An isoleucine on one of the target's helices lies under two side chains of the starting binder, in a site that mixes nonpolar and charged residues. The target is a phage gp6-like head-tail connector protein from Eubacteriales, and the binder is a 113-residue nanobody with binding loops CDR1, CDR2 and CDR3.

Target sequence: MGTMIDEILEELTIELEVTEDSDIALLTSKIKGAIREVKLARKYKGKTDTYIEEDIQSYYSNIKNLAAYDFCLVGGEFQTSHSENGISRSFADRNDCFDGVLPIAEIN

Starting nanobody: QVQLQESGGGLVQPGGSLRLSCAASGTESLSVYTGWYRQAPGKERELVASILGERPATYAESVEGRFTISRDNVKNTLYLQMNSLKPEDTAMYYCRDYVNDSWGQGTQVTVSS

Predicted complex (target, then binder):
Amino acid sequence: MGTMIDEILEELTIELEVTEDSDIALLTSKIKGAIREVKLARKYKGKTDTYIEEDIQSYYSNIKNLAAYDFCLVGGEFQTSHSENGISRSFADRNDCFDGVLPIAEIN
Amino acid sequence: QVQLQESGGGLVQPGGSLRLSCAASGTESLSVYTGWYRQAPGKERELVASILGERPATYAESVEGRFTISRDNVKNTLYLQMNSLKPEDTAMYYCRDYVNDSWGQGTQVTVSS
């Protein structure tokens, strides 16, 4: 889990051109929040921590996209004046961040 | 939550040097995003330096050119090399791991004749 957060954080700071420590801290918080939301959407009740840690890796892109979406939403300025980095696409498409993220019972 | 331990503080004369170290307890690991803060008596805790992966480090203006933050990924240890120390640098120094949301308990640096 920490390795995924580290990787997403390094990637997004480059892609979103984040330079200020306060913005890096905010992005870190959004990554943690995105992981939590994806876990909730997967309905891991009754699963071991090992299972969850392995399974969540399959949703790396969902987590990264959701974190980026929510980071830029707080920024506001990115959303009104920029269409780069996919952020403008993400405003209307927050639910698209959950594509393929189904509750485990629905995988059957 | 990761427990952090700082070391390397002490009493030093103006112009002297110290190297602070910060490591996670036991087999735990520091994240890619870590930094140092300090708090002098009667003042707010302030950022001294931070580092994220391979990016150039960020420094407070008051320490730029004198302090160097670095990371040894093999030893999983965060360092703060403090050169040309001044009485104004006297403070409790804290290690921060932003991803793990962890603070150390601090190590005292005192710069005095």
């Amino acid at each position: 889990m920490g390795t995924m957060i580290d990787e997403i954080l390094e990637e997004l700071t480059i892609e979103l051109e984040v330079t200020e420590d306060s913005d890096i801290a905010l992005l870190t918080s959004k990554i943690k929040g995105a992981i939590r939301e994806v876990k909730l959407a997967r309905k891991y009740k009754g699963k071991t921590d090992t299972y969850i840690e392995e399974d969540i890796q399959s949703y790396y892109s969902n987590i990264k996209n959701l974190a980026a979406y929510d980071f830029c939403l707080v920024g506001g300025e990115f959303q009104t004046s920029h269409s780069e980095n996919g952020i403008s696409r993400s405003f209307a498409d927050r639910n698209d961040c959950f594509d393929g993220v189904l509750p485990i019972a629905e995988i059957n | 939550q990761v427990q952090l331990q700082e070391s390397g503080g002490g009493l030093v004369q103006p112009g002297g040097s110290l190297r602070l170290s910060c490591a996670a307890s036991g087999t735990e690991s520091l994240s890619v995003y870590t930094g140092w803060y300090r708090q002098a008596p009667g003042k707010e805790r302030e950022l001294v330096a931070s580092i994220l992966g391979e990016r150039p480090a960020t420094y407070a203006e008051s320490v730029e050119g004198r302090f160097t933050i670095s990371r040894d990924n093999v030893k999983n240890t965060l360092y703060l090399q403090m050169n040309s120390l001044k009485p104004e640098d006297t403070a409790m120094y804290y290690c921060r791991d932003y991803v793990n949301d962890s603070w150390g308990q601090g190590t005292q640096v005192t710069v005095s004749s």

Every structure and outcome here is computed, not measured. Residues are numbered sequentially along each chain, not by an antibody scheme. Each mutant is made from, and compared with, the reference: the best nanobody so far.

Problem 1. Which way does predicted affinity move with Ser50Lys, in CDR2?

Solution. Downward. Ser50 only grazes the target's Asp21, and with lysine the nanobody cannot be placed reliably. A nearby acid does not guarantee a salt bridge, and the long side chain may lack room.

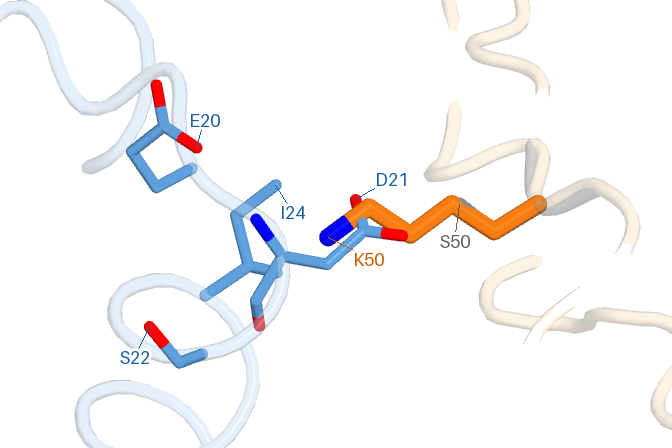
Ser50Lys is overlaid on the earlier pose, with the old side chain gray, the new one orange, and target residues Glu20, Asp21, Ser22 and Ile24 blue. Dashes in these pictures mark polar contacts in a single prediction; the discussion ignores those that don't recur across predictions.

Problem 2. After Tyr33Phe, in CDR1, does predicted binding go down?

Solution. No, it goes up, and this mutant becomes the reference. Both rings rest against the target's Leu9 and Ile24, so the contacts do not explain the gain. Possibly this nonpolar patch prefers a ring with no hydroxyl to bury.

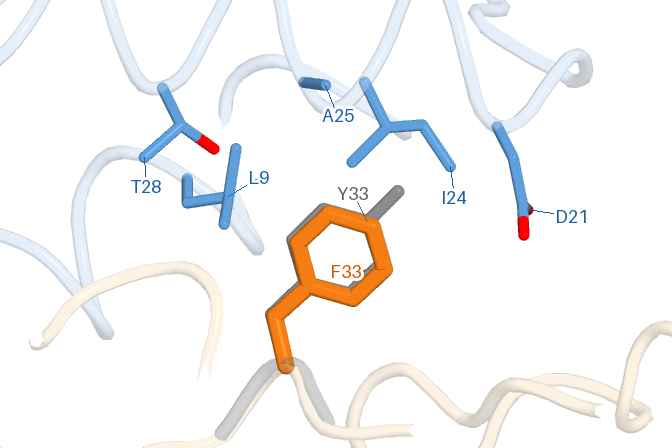
Tyr33Phe is shown with target residues Leu9, Ile24 and Ala25.

Problem 3. Is Arg55Leu, in CDR2, expected to make the nanobody stick better?

Solution. No, predicted binding is worse. Arg55 hydrogen-bonds to the backbone of the target's Val18, which a leucine side chain cannot do. That loss may matter, though the mutant's pose is too uncertain to tell.

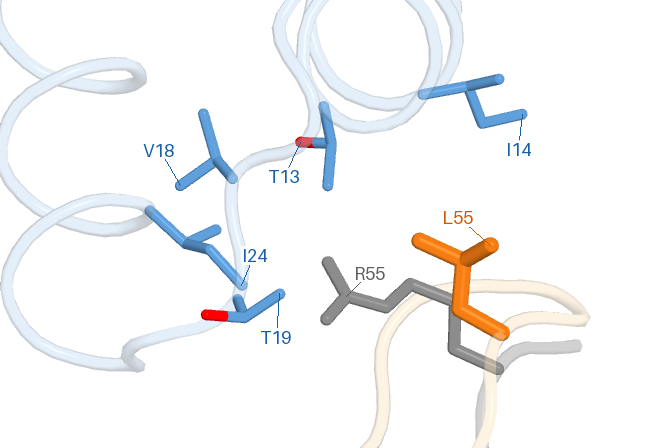
Arg55Leu is shown with target residues Thr13, Val18 and Thr19.

Problem 4. Does Val32Arg, in CDR1, weaken or strengthen modelled binding?

Solution. It weakens it. Val32 lies against the target's Asp6 and Glu10, and its backbone hydrogen-bonds to Asp6. Arginine complements those acids in charge yet yields no dependable pose, perhaps because it fits less neatly than compact valine.

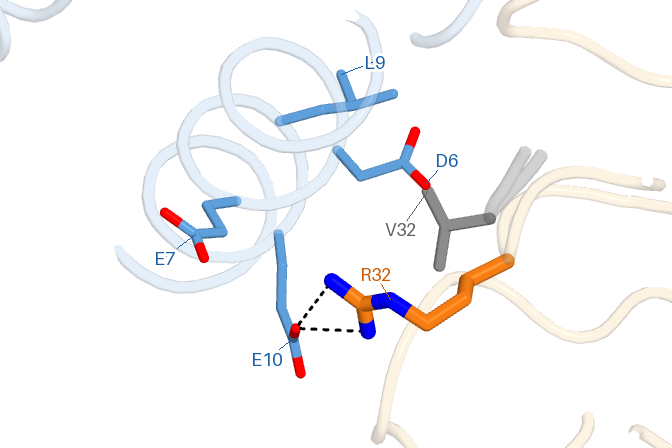
Val32Arg appears beside target residues Asp6, Leu9 and Glu10.

Problem 5. Is the CDR2 mutant Ala57Ile predicted to be better, worse or tied?

Solution. Better, and it becomes the reference. Alanine has no lasting contact, whereas isoleucine reaches the target's Asp21 and Ile24, plausibly filling a gap. Elsewhere, the binder's Phe33 gains contact with target Ala25, and its Asp101 forms a salt bridge with target Lys32. Meanwhile, its Leu52 leaves target Ile24, and its Arg55 loses the bond to target Val18.

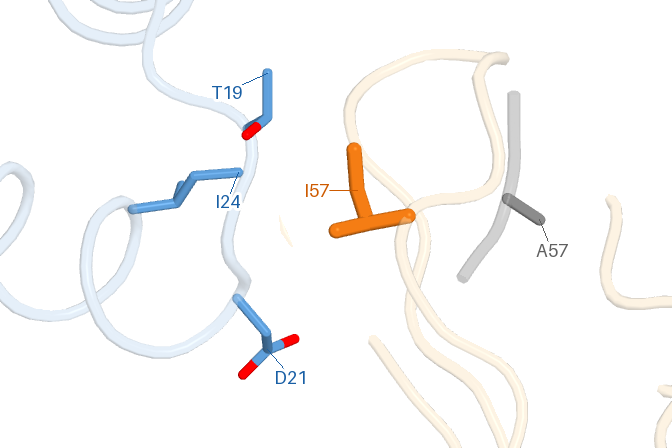
Ala57Ile appears beside target residues Thr19, Asp21 and Ile24.

Problem 6. In which direction does Ser50Tyr move computed affinity?

Solution. Sharply downward. In the present reference, Ser50 hydrogen-bonds to the target's Asp21. Tyrosine also has a hydroxyl, but carries it on a large ring that probably crowds the site, and no convincing complex emerges.

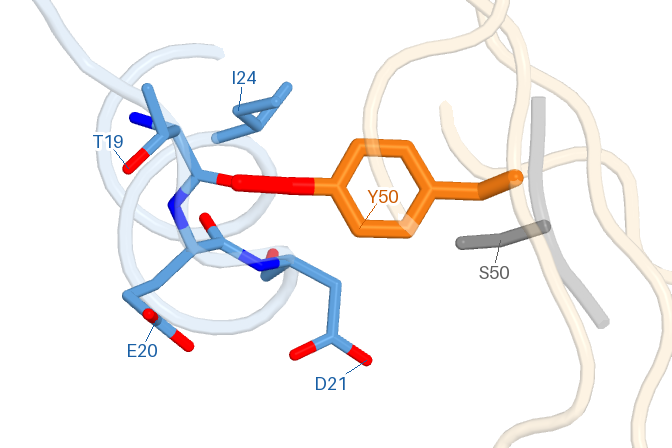
Ser50Tyr is drawn with target residues Glu20, Asp21 and Ile24.

Problem 7. Does predicted binding fall after Leu52Tyr, in CDR2?

Solution. Yes, a long way. Leu52 nestles against the target's Leu9 and Thr13, while the mutant has no settled pose. A rigid, polar-tipped ring may be too large for this stretch of helix.

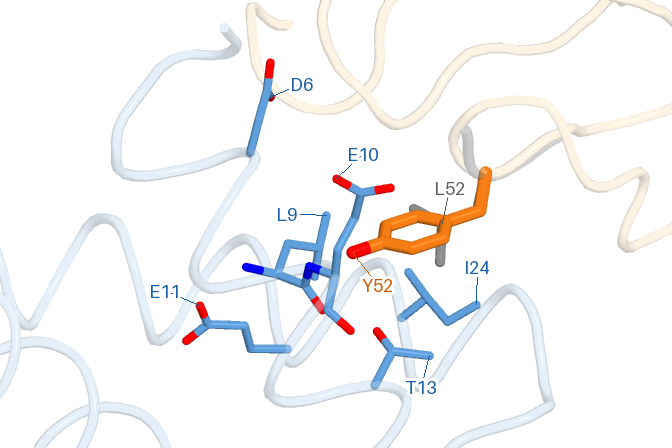
Leu52Tyr is overlaid on the earlier pose, with target residues Leu9, Glu10 and Thr13.

Problem 8. Does Thr58Lys, in CDR2, improve the nanobody's predicted hold on the target?

Solution. Yes, and the substitution is kept. Threonine only brushes the target's Asp21, whereas lysine lies against it. Longer reach and a positive charge near an acid may both help, although no salt bridge appears.

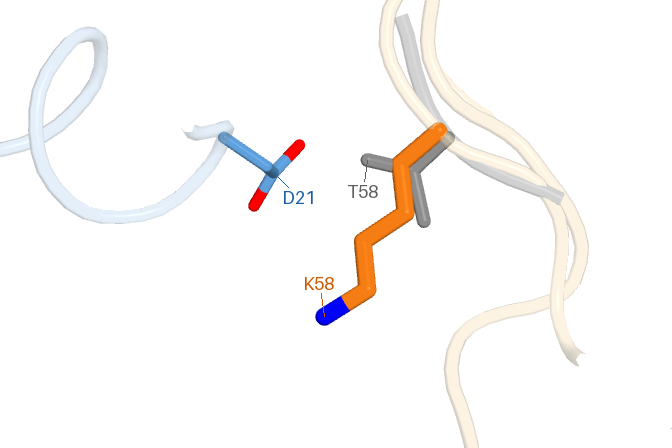
Thr58Lys is drawn with the target's Asp21.

Problem 9. Is Arg55Ser expected to weaken or strengthen binding?

Solution. Neither; it is about steady, and the reference keeps arginine. By now Arg55 merely skims the target's Thr13, and serine makes no consistent contact. With the bond to target Val18 already gone, there is probably less to lose than when leucine is tried.

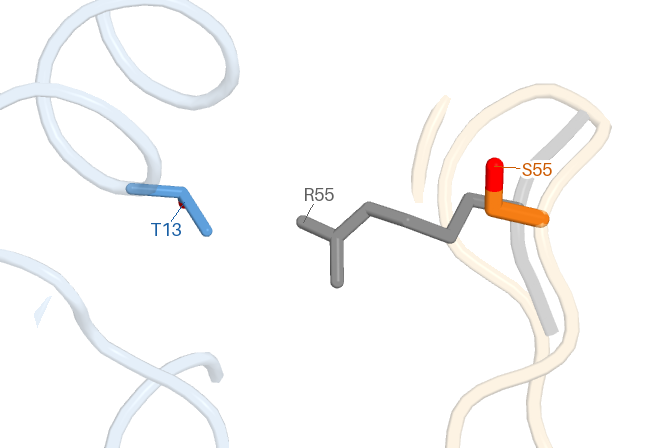
Arg55Ser is shown with the target's Thr13.

Problem 10. How does Val32Asn rank in the prediction: better, worse or tied?

Solution. Much worse. Asparagine keeps the backbone bond and the packing at the target's Asp6, but trades packing against Glu10 for a hydrogen bond to it. That bond may not repay the cost of stripping water from two polar groups.

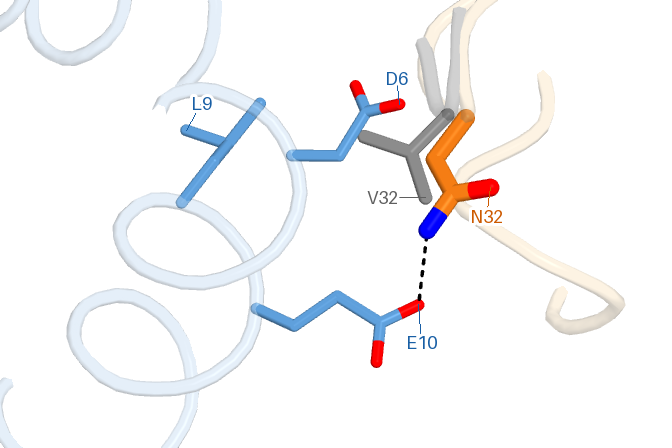
Val32Asn is shown with target residues Asp6, Leu9 and Glu10.

Problem 11. Where does predicted affinity go with Ser31Thr, in CDR1?

Solution. Steeply downward. Both residues make only glancing contact with the target's Asp6, so the contacts leave this unexplained. Threonine's branch might disturb the loop.

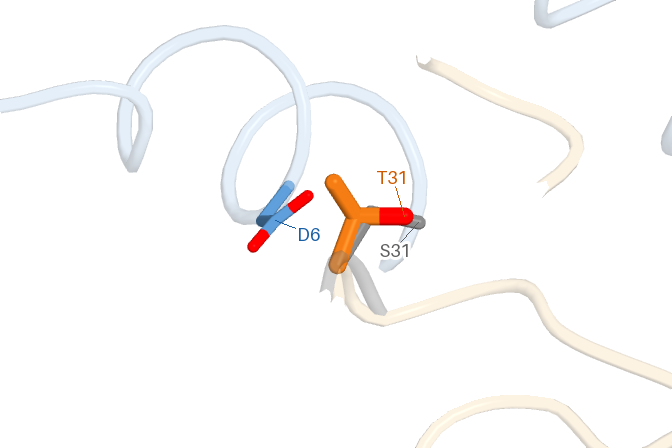
Ser31Thr appears beside the target's Asp6.

Problem 12. With Val32Gly, does modelled binding drop?

Solution. Yes, greatly. The backbone bond to the target's Asp6 survives, but the packing against Asp6 and Glu10 vanishes with the side chain. The binder's Leu52 gains contact with target Glu10, and its Lys58 forms a salt bridge with target Glu20, yet these apparently cannot replace the valine.

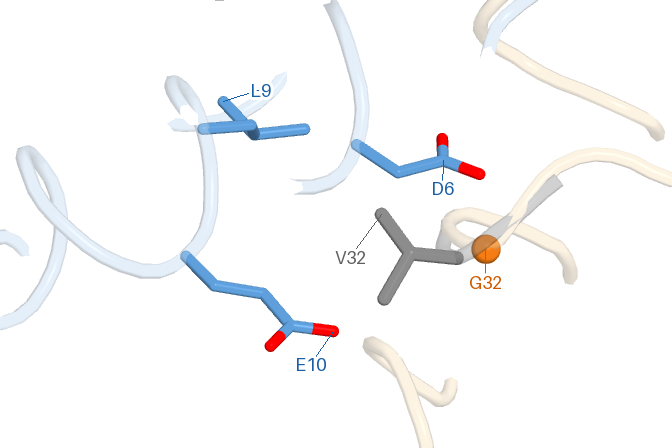
Val32Gly appears beside target residues Asp6, Leu9 and Glu10.

Problem 13. Is Arg55Pro predicted to make the nanobody bind more tightly?

Solution. No, predicted binding is far worse. Arginine's faint contact with the target's Thr13 gives way to an uncertain pose. Since serine is tolerated, the likely cause is proline's ring, which restricts the backbone and removes its amide hydrogen.

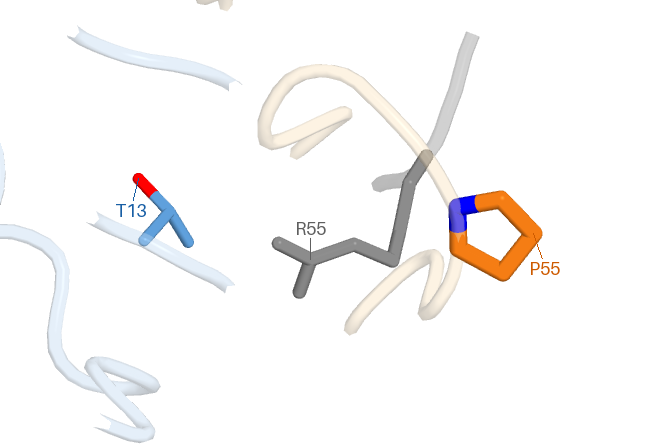
Arg55Pro is drawn with the target's Thr13.

Problem 14. Does Val32Lys strengthen or weaken computed binding?

Solution. It weakens it. Lysine retains valine's contacts with the target's Asp6 and Glu10 and adds a salt bridge to Glu10, so contacts alone do not explain the loss. Immobilizing a long, charged chain may be costly. Lysine and arginine do less harm here than asparagine or glycine, perhaps because their hydrocarbon stems partly imitate valine.

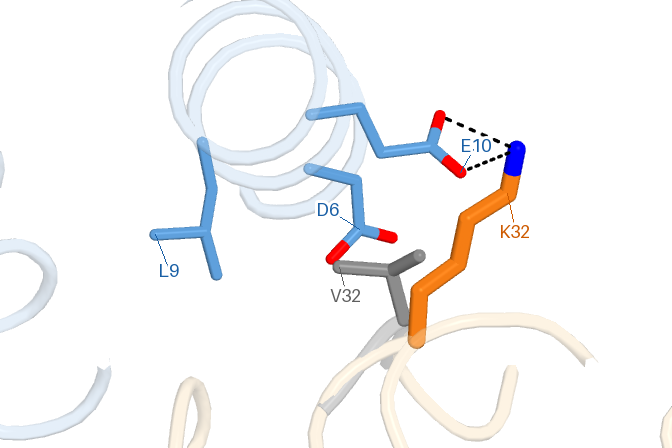
Val32Lys is drawn with target residues Asp6, Leu9 and Glu10.

Problem 15. Which label fits the prediction for Ser50Asn: better, worse or tie?

Solution. Better, making this the reference. Like serine, asparagine hydrogen-bonds to the target's Asp21, and it also packs against that residue. Its modest extra size seems to close the gap without crowding.

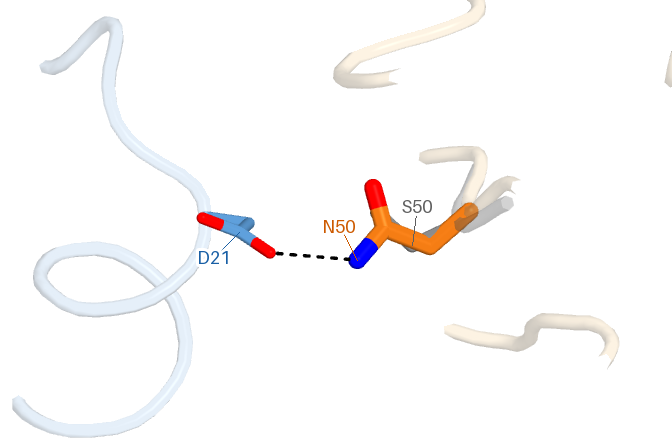
Ser50Asn is shown with the target's Asp21.

Problem 16. Which way does Val99Ala, in CDR3, shift expected affinity?

Solution. Far downward. The backbone hydrogen bond to the target's Lys32 remains, but alanine loses valine's contacts with target Ile5 and Thr28. This suggests that the nonpolar packing matters a great deal.

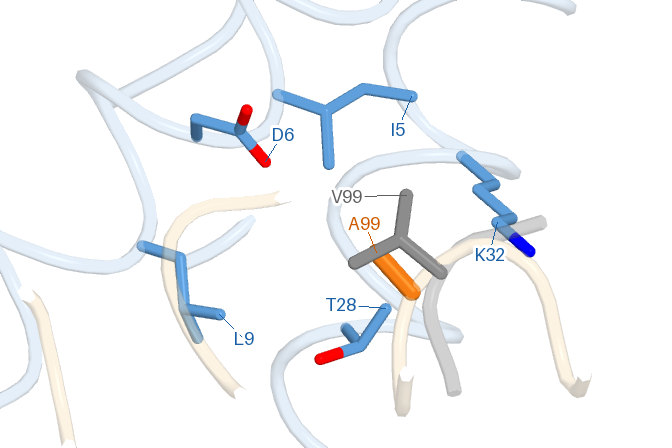
Val99Ala is shown with target residues Ile5, Thr28 and Lys32.

Problem 17. Does predicted binding decline after Asn50His?

Solution. Yes, severely. Histidine both hydrogen-bonds to and presses against the target's Asp21, as asparagine does, so the contacts offer no explanation. Taken with lysine and tyrosine, it suggests a size limit here.

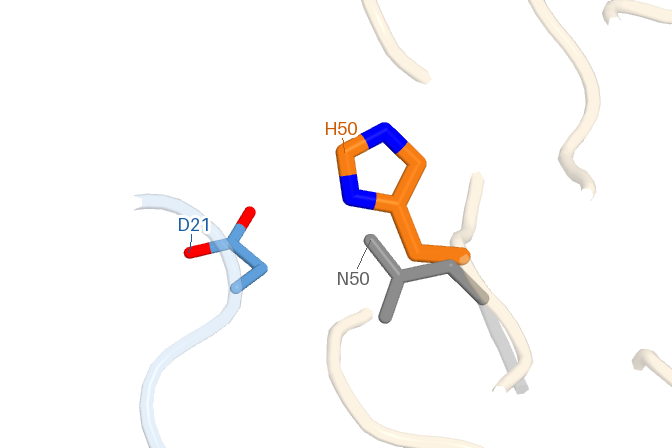
Asn50His appears beside the target's Asp21.

Problem 18. Does Ile57Thr give the nanobody a better modelled grip?

Solution. No, a much poorer one. Isoleucine covers the target's Asp21 and Ile24, while the threonine mutant cannot be positioned with confidence. Like alanine, threonine probably offers too little nonpolar surface.

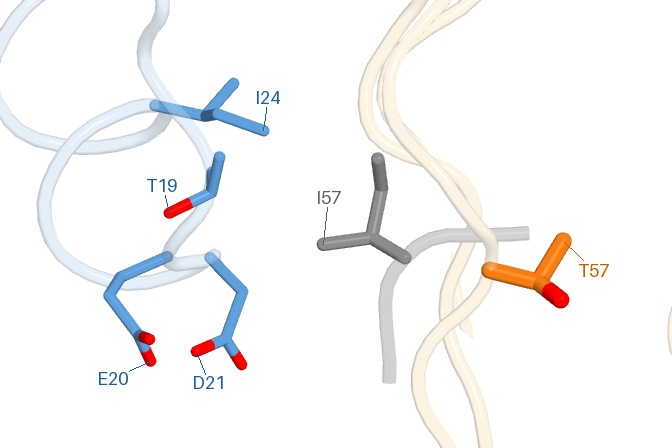
Ile57Thr is overlaid on the earlier pose, with target residues Thr19, Asp21 and Ile24.

The best design carries Tyr33Phe, Ser50Asn, Ala57Ile and Thr58Lys. It ranks far above the starting nanobody, and its interface is predicted with confidence.

Final sequence: QVQLQESGGGLVQPGGSLRLSCAASGTESLSVFTGWYRQAPGKERELVANILGERPIKYAESVEGRFTISRDNVKNTLYLQMNSLKPEDTAMYYCRDYVNDSWGQGTQVTVSS

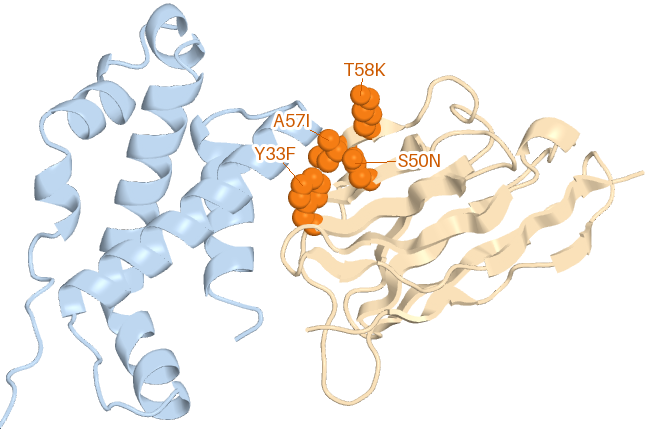
The whole final complex shows the target in pale blue and the binder in pale orange, with side chains that differ from the start as orange spheres.

For this target, the predictions favor closely fitted nonpolar side chains. The binder's Phe33 covers target Leu9, Ile24 and Ala25; its Leu52 meets target Leu9, Thr13 and, once again, Ile24; and its Ile57 spans target Asp21 and Ile24. Compact valines suit binder position 32, against target Asp6 and Glu10, and position 99, against target Ile5 and Thr28. Each valine also makes a backbone hydrogen bond.

Among polar contacts, the predictions favor a small hydrogen-bonding residue at binder position 50, with asparagine the best of those tried, and lysine at 58, both facing target Asp21. The binder's Asp101 pairs with target Lys32, though no mutant tests its worth.

The predictions disfavor large residues at binder position 50, tyrosine at 52, threonine at 31 or 57, alanine at 99 and proline at 55, where leucine also fares poorly in an earlier reference. They also disfavor trading the binder's Val32 for glycine or for a polar or positively charged residue, even though it faces two acids.